Client: The target is a globin domain-containing protein from Cytophagales: MTFHQIQLIKGSYQLVAALPAEAVGQLFYDRLFTTAPEVRPLFSRTSVPEQSRKLLATLTYVITRLDQLDSVVADVEALARRHVRYGVQEHHYDAVGQALLWTLEQGLGKAWTPEVQAAWQACYTLLSGAMLDATQRPEHLPSHTPH

The starting minibinder is: SSSTRRRIVAIMALFLLFGFQLYDVIRRRKGGPLVRFLESLLEIEEEEIEDFSEEEKELVRNAQEQMREIIRLARQ

Folding the sequences together gives this model.
């Protein structure tokens, strides 16, 4: 993911972050539950407004630190590339990624250009791949020490 | 330790964004390595993140809460 792509993501996310968090979250969870109803039980104890606030807080944290998180992700990606894992798990993230990209498209309107879309797709692919690699390499996790 | 903090927070943030799909994998496959992965992240205690920012502590706590829910549902 290039520096230009990171700037496109940060710029477009500022527009989404100016929208009411509950409205953005409603779009995302409505889409997610329509396409992947099997995930509904994970939210049976938490209201959609509360989950929306948490979603947007997490997105804000990630996007504002994307250059720092990109460095951590790059280290994990380099390891995964040696095992040809990059992009392998697209089906596992398809419903979540589709809901996220669809929600961004609705929120951004005319600002959802092909270049912005490509940047968000690259970001999603990289971050979801890093998550999957972390689940397959537990020895790289801080399991019981501060280091 | 700055590298360790960034790695913990990155993993927790990525889990909050993408962890929902792990639930389906755990449920279908009995989830041994994935459950062990979640359990290792649940072993991170408040004392170990005491010097994180309040934003980072909240992120870790939220991720751990969802990990517990995934494990609970997967064991039903």
């Amino acid at each position: 993911m290039t520096f230009h792509q990171i700037q496109l993501i940060k710029g477009s996310y500022q527009l989404v972050a100016a929208l009411p968090a509950e409205a953005v979250g409603q779009l995302f969870y409505d889409r997610l539950f329509t396409t992947a109803p099997e995930v509904r039980p994970l939210f049976s104890r938490t209201s959609v407004p509360e989950q929306s606030r948490k979603l947007l807080a997490t997105l804000t944290y990630v996007i504002t630190r994307l250059d720092q998180l990109d460095s951590v992700v790059a280290d994990v990606e380099a390891l995964a590339r040696r095992h040809v894992r990059y992009g392998v798990q697209e089906h596992h993230y398809d419903a979540v990624g589709q809901a996220l990209l669809w929600t961004l498209e609705q929120g951004l309107g005319k600002a959802w250009t092909p270049e912005v879309q490509a940047a968000w797709q690259a970001c999603y692919t990289l971050l979801s791949g890093a998550m999957l690699d972390a689940t397959q390499r537990p020895e790289h996790l801080p399991s019981h020490t501060p280091h | 330790s700055s590298s360790t903090r960034r790695r913990i927070v990155a993993i927790m943030a990525l889990f909050l964004l993408f962890g929902f799909q792990l639930y389906d994998v755990i449920r279908r496959r009995k989830g041994g390595p994935l459950v062990r992965f979640l359990e290792s992240l649940l072993e991170i205690e408040e004392e170990e993140i005491e010097d994180f920012s309040e934003e980072e502590k909240e992120l870790v706590r939220n991720a751990q809460e969802q990990m517990r829910e995934i494990i609970r549902l997967a064991r039903q």

Consultant: Every structure and binding outcome here is a computed prediction, not a measurement.

Client: What does changing the binder's phenylalanine 20 to proline do?

Consultant: Predicted binding is stronger, and this mutant becomes the incumbent. In the binder's first helix, Pro20 keeps phenylalanine's contacts with target Leu32, Leu42, Phe43 and Val96 and adds Val39. Its compact ring may fit this hydrophobic pocket better.

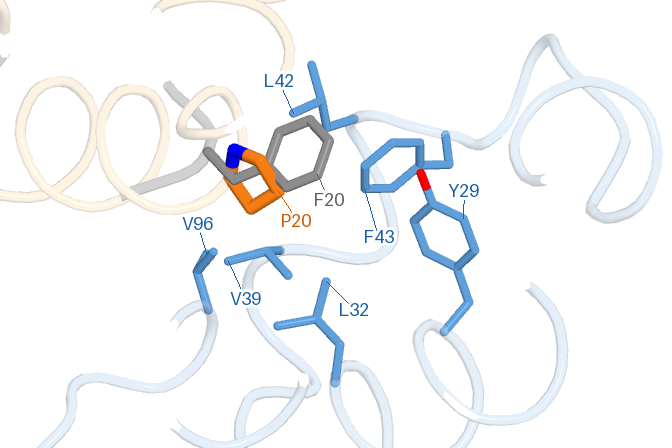
Phenylalanine 20 (gray) to proline (orange), with target residues including Leu32, Val39 and Phe43 in blue. The close-ups each come from a single predicted structure, whose polar contacts are dashed; some don't hold up in repeat predictions, and the text doesn't count them.

Client: And glutamine 21 to alanine with leucine 22 to isoleucine?

Consultant: The modelled interaction gets stronger, so both carry forward. Ala21 trades hydrogen bonds to target Asp94 and Tyr124 for contact with Tyr93. Ile22 rests against target Met131, which leucine only grazed. Closer nonpolar packing may explain the gain, but neither replacement is tested alone.

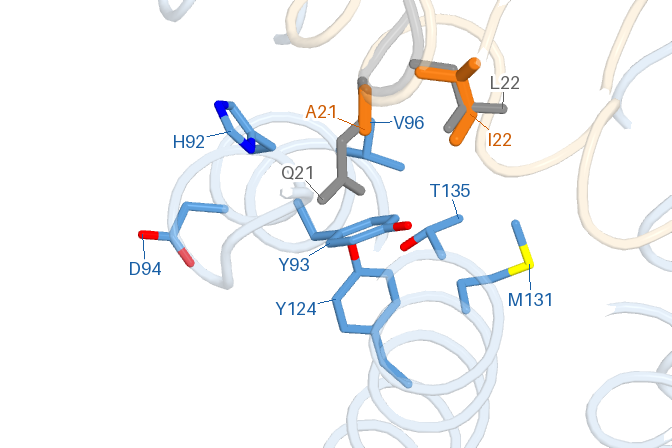
Glutamine 21 to alanine and leucine 22 to isoleucine, near target Tyr93 and Met131.

Client: What about returning proline 20 to phenylalanine?

Consultant: Predicted binding is much weaker, so proline stays. Phenylalanine reaches target Phe28 and Tyr29 but loses Val39. The extra reach suggests crowding rather than a better fit.

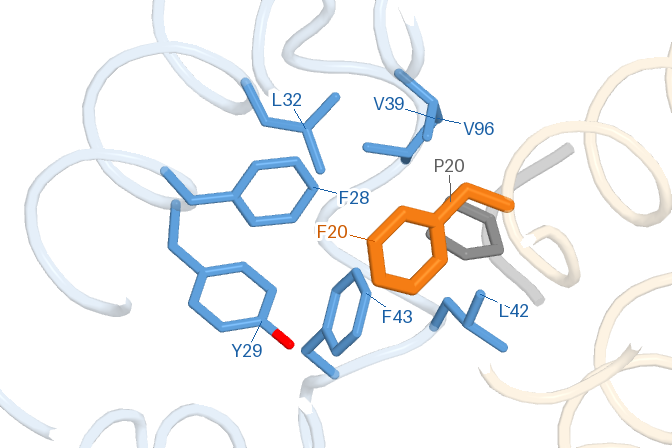
Proline 20 to phenylalanine, near target Phe28, Tyr29 and Val39.

Client: Glutamine 66 to lysine?

Consultant: The modelled interaction gets weaker, and glutamine stays. On the binder's third helix, lysine still touches target Leu42 and adds a hydrogen bond to its backbone. Placing a charge beside that nonpolar residue may cost more than the bond returns.

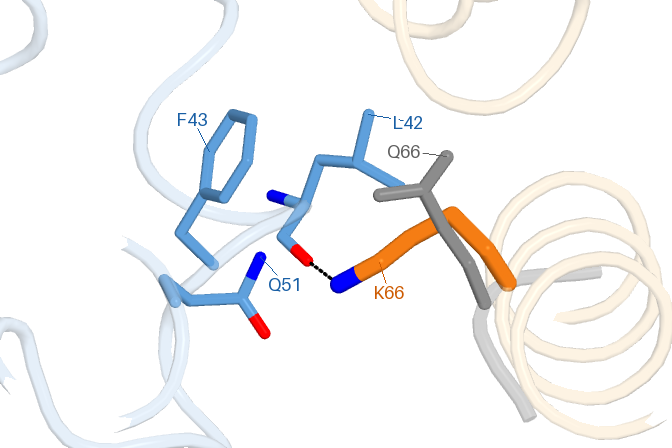
Glutamine 66 to lysine, beside target Leu42.

Client: How does isoleucine 70 to phenylalanine fare?

Consultant: It is dropped, with weaker predicted binding. Both side chains touch target Leu42, but binder Glu69 loses its hold on that residue, perhaps displaced by the larger ring.

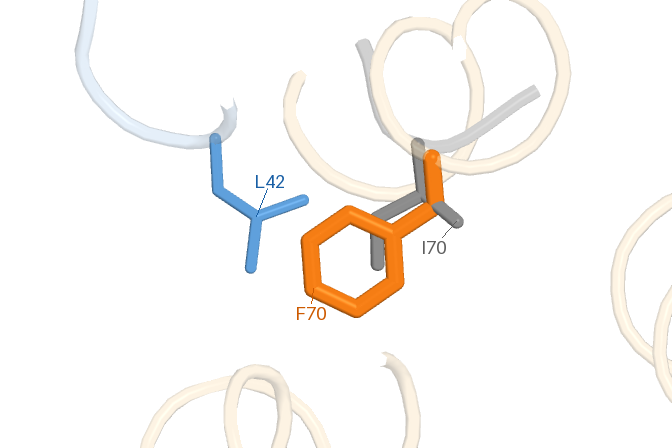
Isoleucine 70 to phenylalanine, beside target Leu42.

Client: Proline 20 to valine with phenylalanine 37 to leucine?

Consultant: Predicted binding is weaker, and the incumbent stands. Val20 keeps most of the pocket but loses target Leu42. Leu37, on the second helix, meets target Thr135, Pro138 and Leu141, where phenylalanine has no stable contact. Either replacement could be responsible.

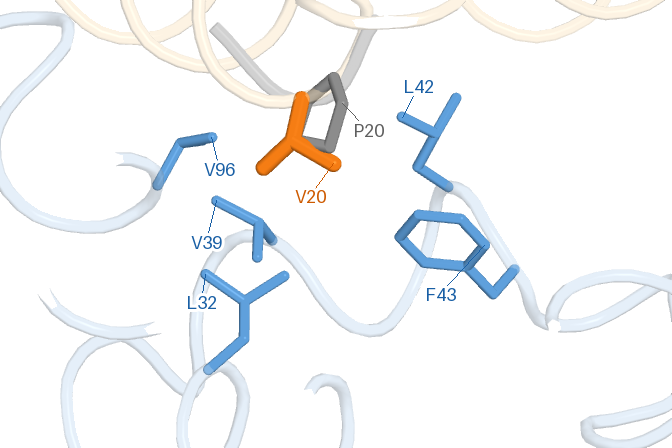
Proline 20 to valine, near target Leu32, Leu42 and Phe43.

Client: Phenylalanine 15 to isoleucine with proline 33 to phenylalanine?

Consultant: The modelled interaction is about the same, so neither is kept. Position 15 lets go of target Met131 and Thr135, while Phe33 picks up Thr135 and Pro138. Loss and gain may cancel.

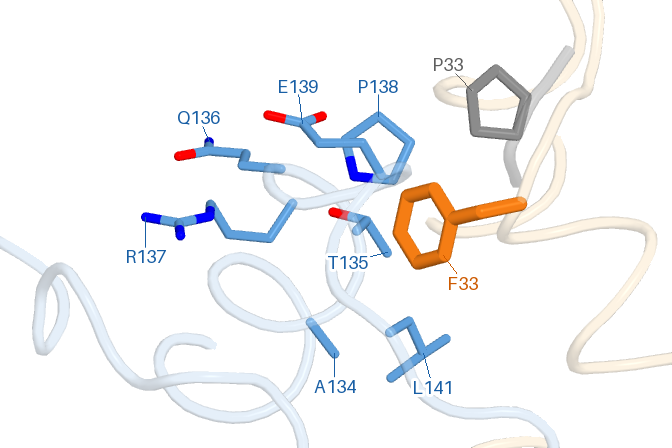
Proline 33 to phenylalanine, near target Thr135 and Pro138.

Client: What happens with glycine 19 to alanine?

Consultant: The modelled interaction gets stronger, making this the incumbent. Both residues only brush target Leu42. Binder Leu59 gains target Thr58 while Pro20 loses Leu42, so contacts explain little. Alanine may steady the first helix, being a better helix former than glycine.

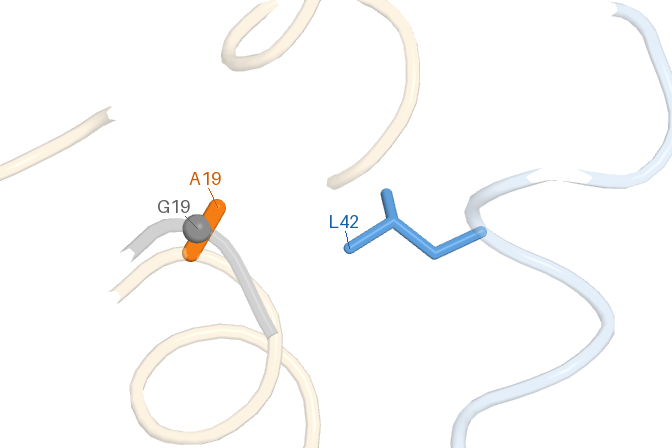
Glycine 19 to alanine, near target Leu42.

Client: Leucine 59 to serine with asparagine 62 to threonine?

Consultant: Predicted binding is much weaker, and the mutant is discarded. In the incumbent, Leu59 lies against target Thr58 and Tyr61, and Asn62 against Lys54. Losing leucine's nonpolar surface may hurt, but the mutant's placement is too uncertain to describe its contacts.

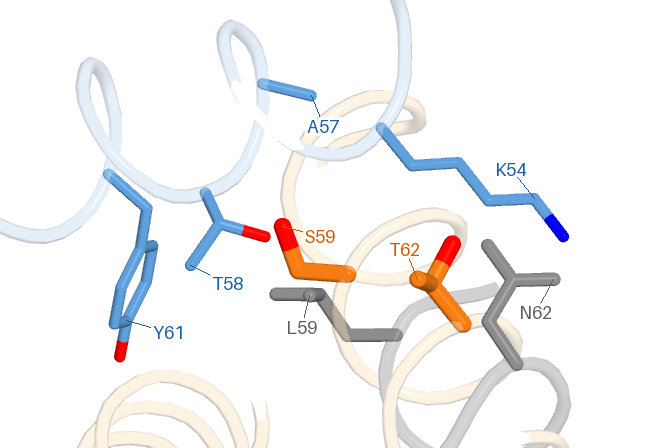
Leucine 59 to serine and asparagine 62 to threonine, with target Lys54, Thr58 and Tyr61.

Client: Aspartate 24 to leucine?

Consultant: Predicted binding hardly changes, so aspartate stays. Leucine removes a negative charge near target Glu38 and packs against Glu38 and Val39. That apparent repulsion seems to cost little.

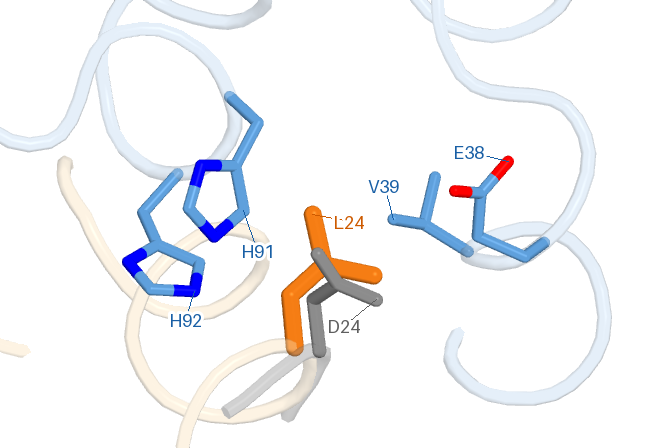
Aspartate 24 to leucine, near target Glu38 and Val39.

Client: And phenylalanine 37 to lysine?

Consultant: The modelled interaction holds level, and the incumbent remains. Phenylalanine now sits against target Ala134 and Thr135, whereas lysine only skims Ala134 and Arg137 through Glu139. Binder Ile8 and Ile44 gain target Leu141, possibly compensating.

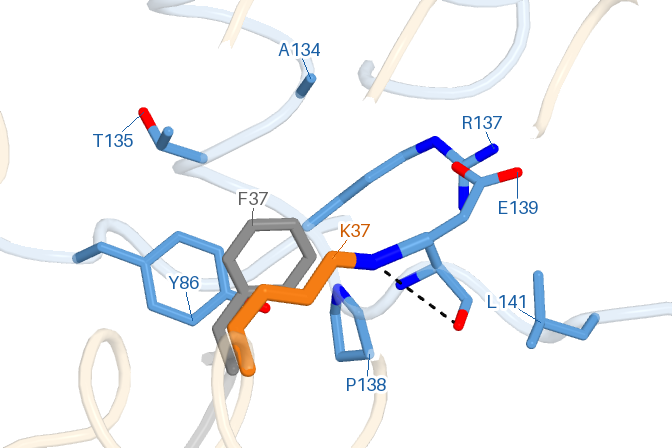
Phenylalanine 37 to lysine, near target Ala134, Thr135 and Glu139.

Client: Alanine 10 to phenylalanine with valine 25 to glutamine?

Consultant: Predicted binding is stronger, and the incumbent takes both. Ala10 has no lasting contact, but phenylalanine reaches target Val62, Arg65, Leu69, Val72 and Leu127. Gln25 keeps target His92 and loses Val88. The ring plausibly fills a mostly hydrophobic hollow, though the replacements' contributions cannot be separated.

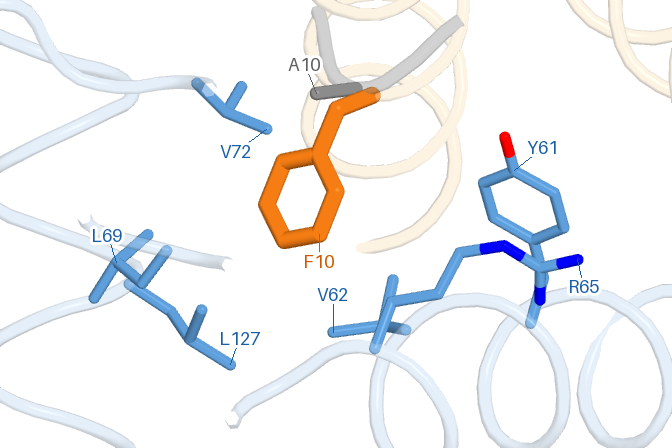
Alanine 10 to phenylalanine, among target Val62, Leu69, Val72 and Leu127.

Client: Glutamate 43 to histidine?

Consultant: Predicted binding is essentially unchanged, and glutamate stays. Position 43 loses its packing and backbone hydrogen bond with target His144, while binder Glu48 moves against that residue. This loop contact appears interchangeable.

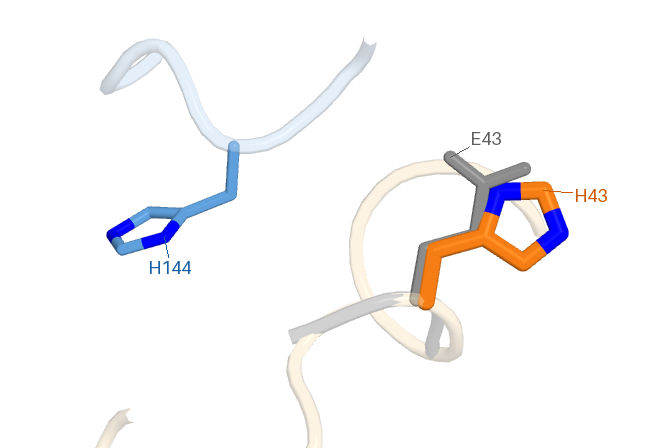
Glutamate 43 to histidine, near target His144.

Client: What about glutamine 66 to leucine?

Consultant: The modelled interaction is much the same, so it is not adopted. Leucine touches target Leu42 as glutamine does. Given the lysine result, the position seems to accept polar or nonpolar residues more readily than a positive charge.

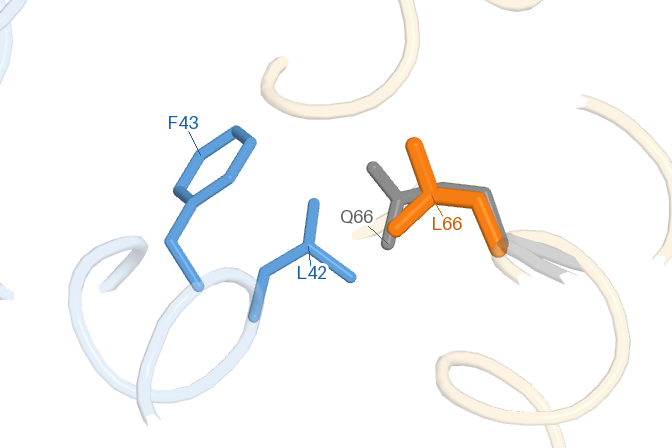
Glutamine 66 to leucine, near target Leu42 and Phe43.

Client: Arginine 72 to phenylalanine?

Consultant: Predicted binding stays level, and arginine remains. Phenylalanine removes a positive charge near target Arg45 but also loses the packing against it, so the effects may offset each other.

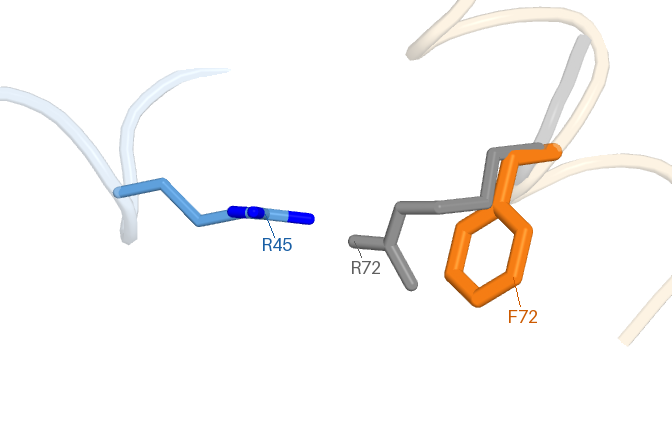
Arginine 72 to phenylalanine, near target Arg45.

Client: Arginine 7 to tyrosine with leucine 14 to phenylalanine?

Consultant: The modelled interaction gets weaker, so neither carries forward. Position 7 moves from target Val72 to Asp75. Phe14 keeps target Leu127 but trades Ala130 and Met131 for Val62 and Leu69, which binder Phe10 loses. The rings seem to compete for one hollow.

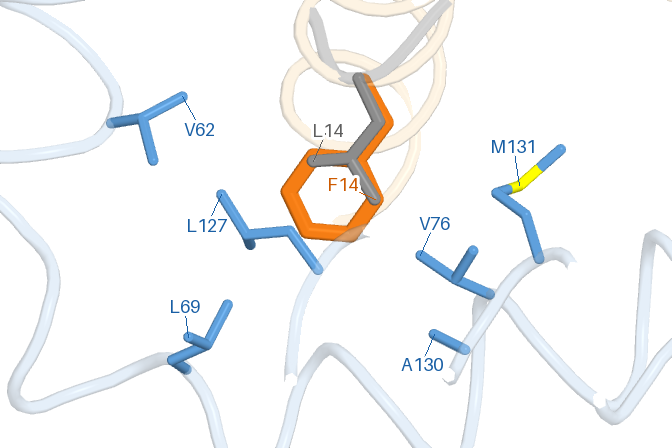
Leucine 14 to phenylalanine, near target Val62, Leu69 and Met131.

Client: And arginine 7 to tyrosine alone?

Consultant: Predicted binding matches the incumbent's fairly closely, and arginine stays. Tyrosine touches target Val72 just as arginine does. That points to Phe14, alone or in combination, as the previous mutant's problem.

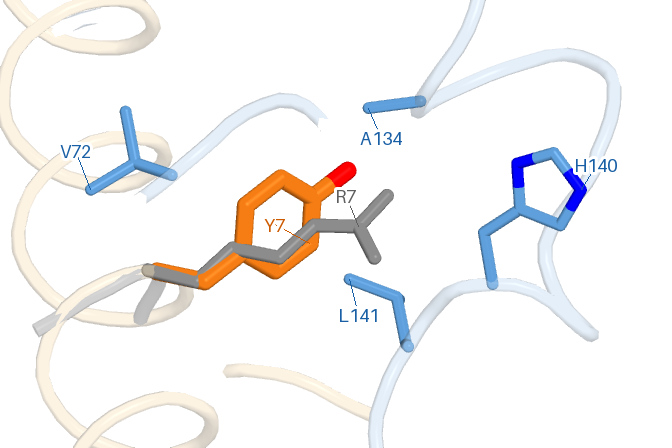
Arginine 7 to tyrosine, near target Val72.

Client: Valine 9 to tyrosine with alanine 19 to leucine?

Consultant: The modelled interaction gets much weaker, and both are dropped. In the incumbent, Val9 touches target Tyr61 and Ala19 grazes Leu42. Either larger side chain might prevent close approach, but no reliable binding arrangement emerges to show which.

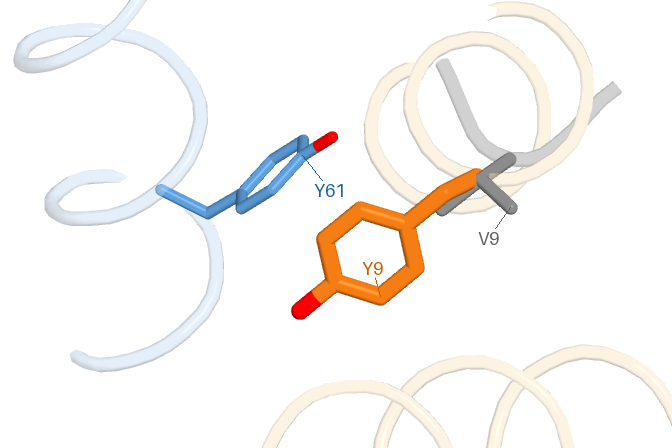
Valine 9 to tyrosine, with target Tyr61.

Client: Leucine 59 to phenylalanine with leucine 73 to isoleucine?

Consultant: Predicted binding is weaker, so the incumbent holds. Phe59 keeps target Tyr61 and adds Thr58, while Ile73 keeps Leu42 but loses Pro41. The binder shifts, gaining a salt bridge from its Arg7 to target Asp75 but losing contacts such as Ile22 with target Met131. Either replacement could disturb the fit.

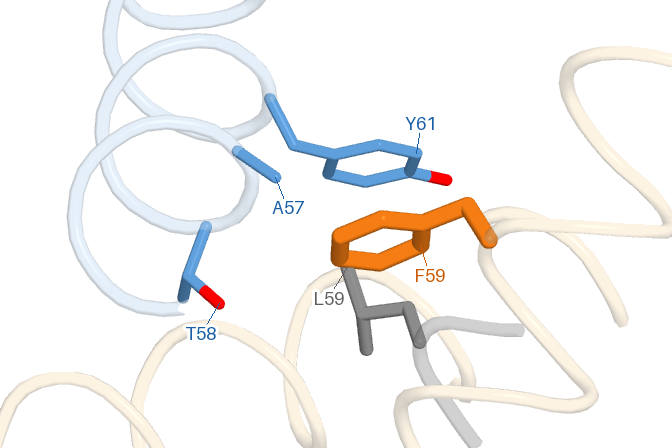
Leucine 59 to phenylalanine, near target Thr58 and Tyr61.

Client: Which design is best overall?

Consultant: The one carrying Phe10, Ala19, Pro20, Ala21, Ile22 and Gln25. Its predicted binding is much stronger than the starting design's, with a confidently modelled interface: SSSTRRRIVFIMALFLLFAPAIYDQIRRRKGGPLVRFLESLLEIEEEEIEDFSEEEKELVRNAQEQMREIIRLARQ

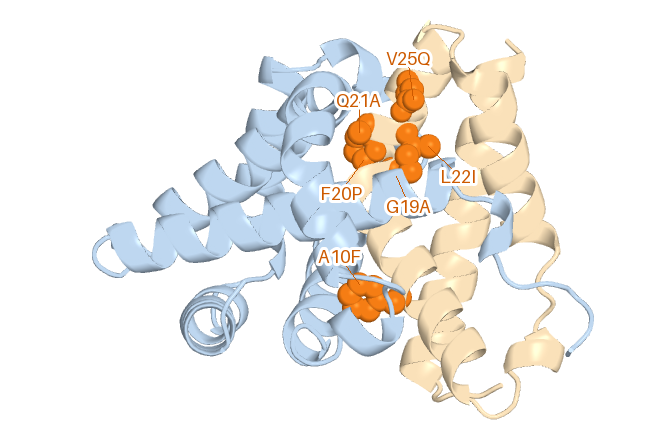
The final complex, with the target pale blue, the binder pale orange and side chains differing from the start as orange spheres.

Client: What does this target want from a binder?

Consultant: The predictions favor a well-fitted, largely nonpolar first helix. Compact Pro20 suits the pocket of target Leu32, Val39, Phe43 and Val96, with small alanines on either side. Aromatic Phe10 occupies the hollow around target Val62, Leu69 and Val72, while Leu14, Phe18 and Ile22 cover the patch around target Met131.

On the third helix, they favor keeping aliphatic Leu59 against target Tyr61, and Ile70 and Leu73 against Leu42. Binder Glu55, Glu65 and Glu69 form salt bridges with target Arg65, Lys54 and Arg45, respectively, though their value is untested. Positions 7, 24, 37, 43 and 72 tolerate the single replacements tried, without predicted gain.

The predictions argue against phenylalanine at 20 or 70, lysine at 66, and probably a ring at 14 beside Phe10. Paired replacements also suggest caution about enlarging 9 and 19 or changing 59. Throughout, matching a side chain to the available space appears to matter more than adding contacts.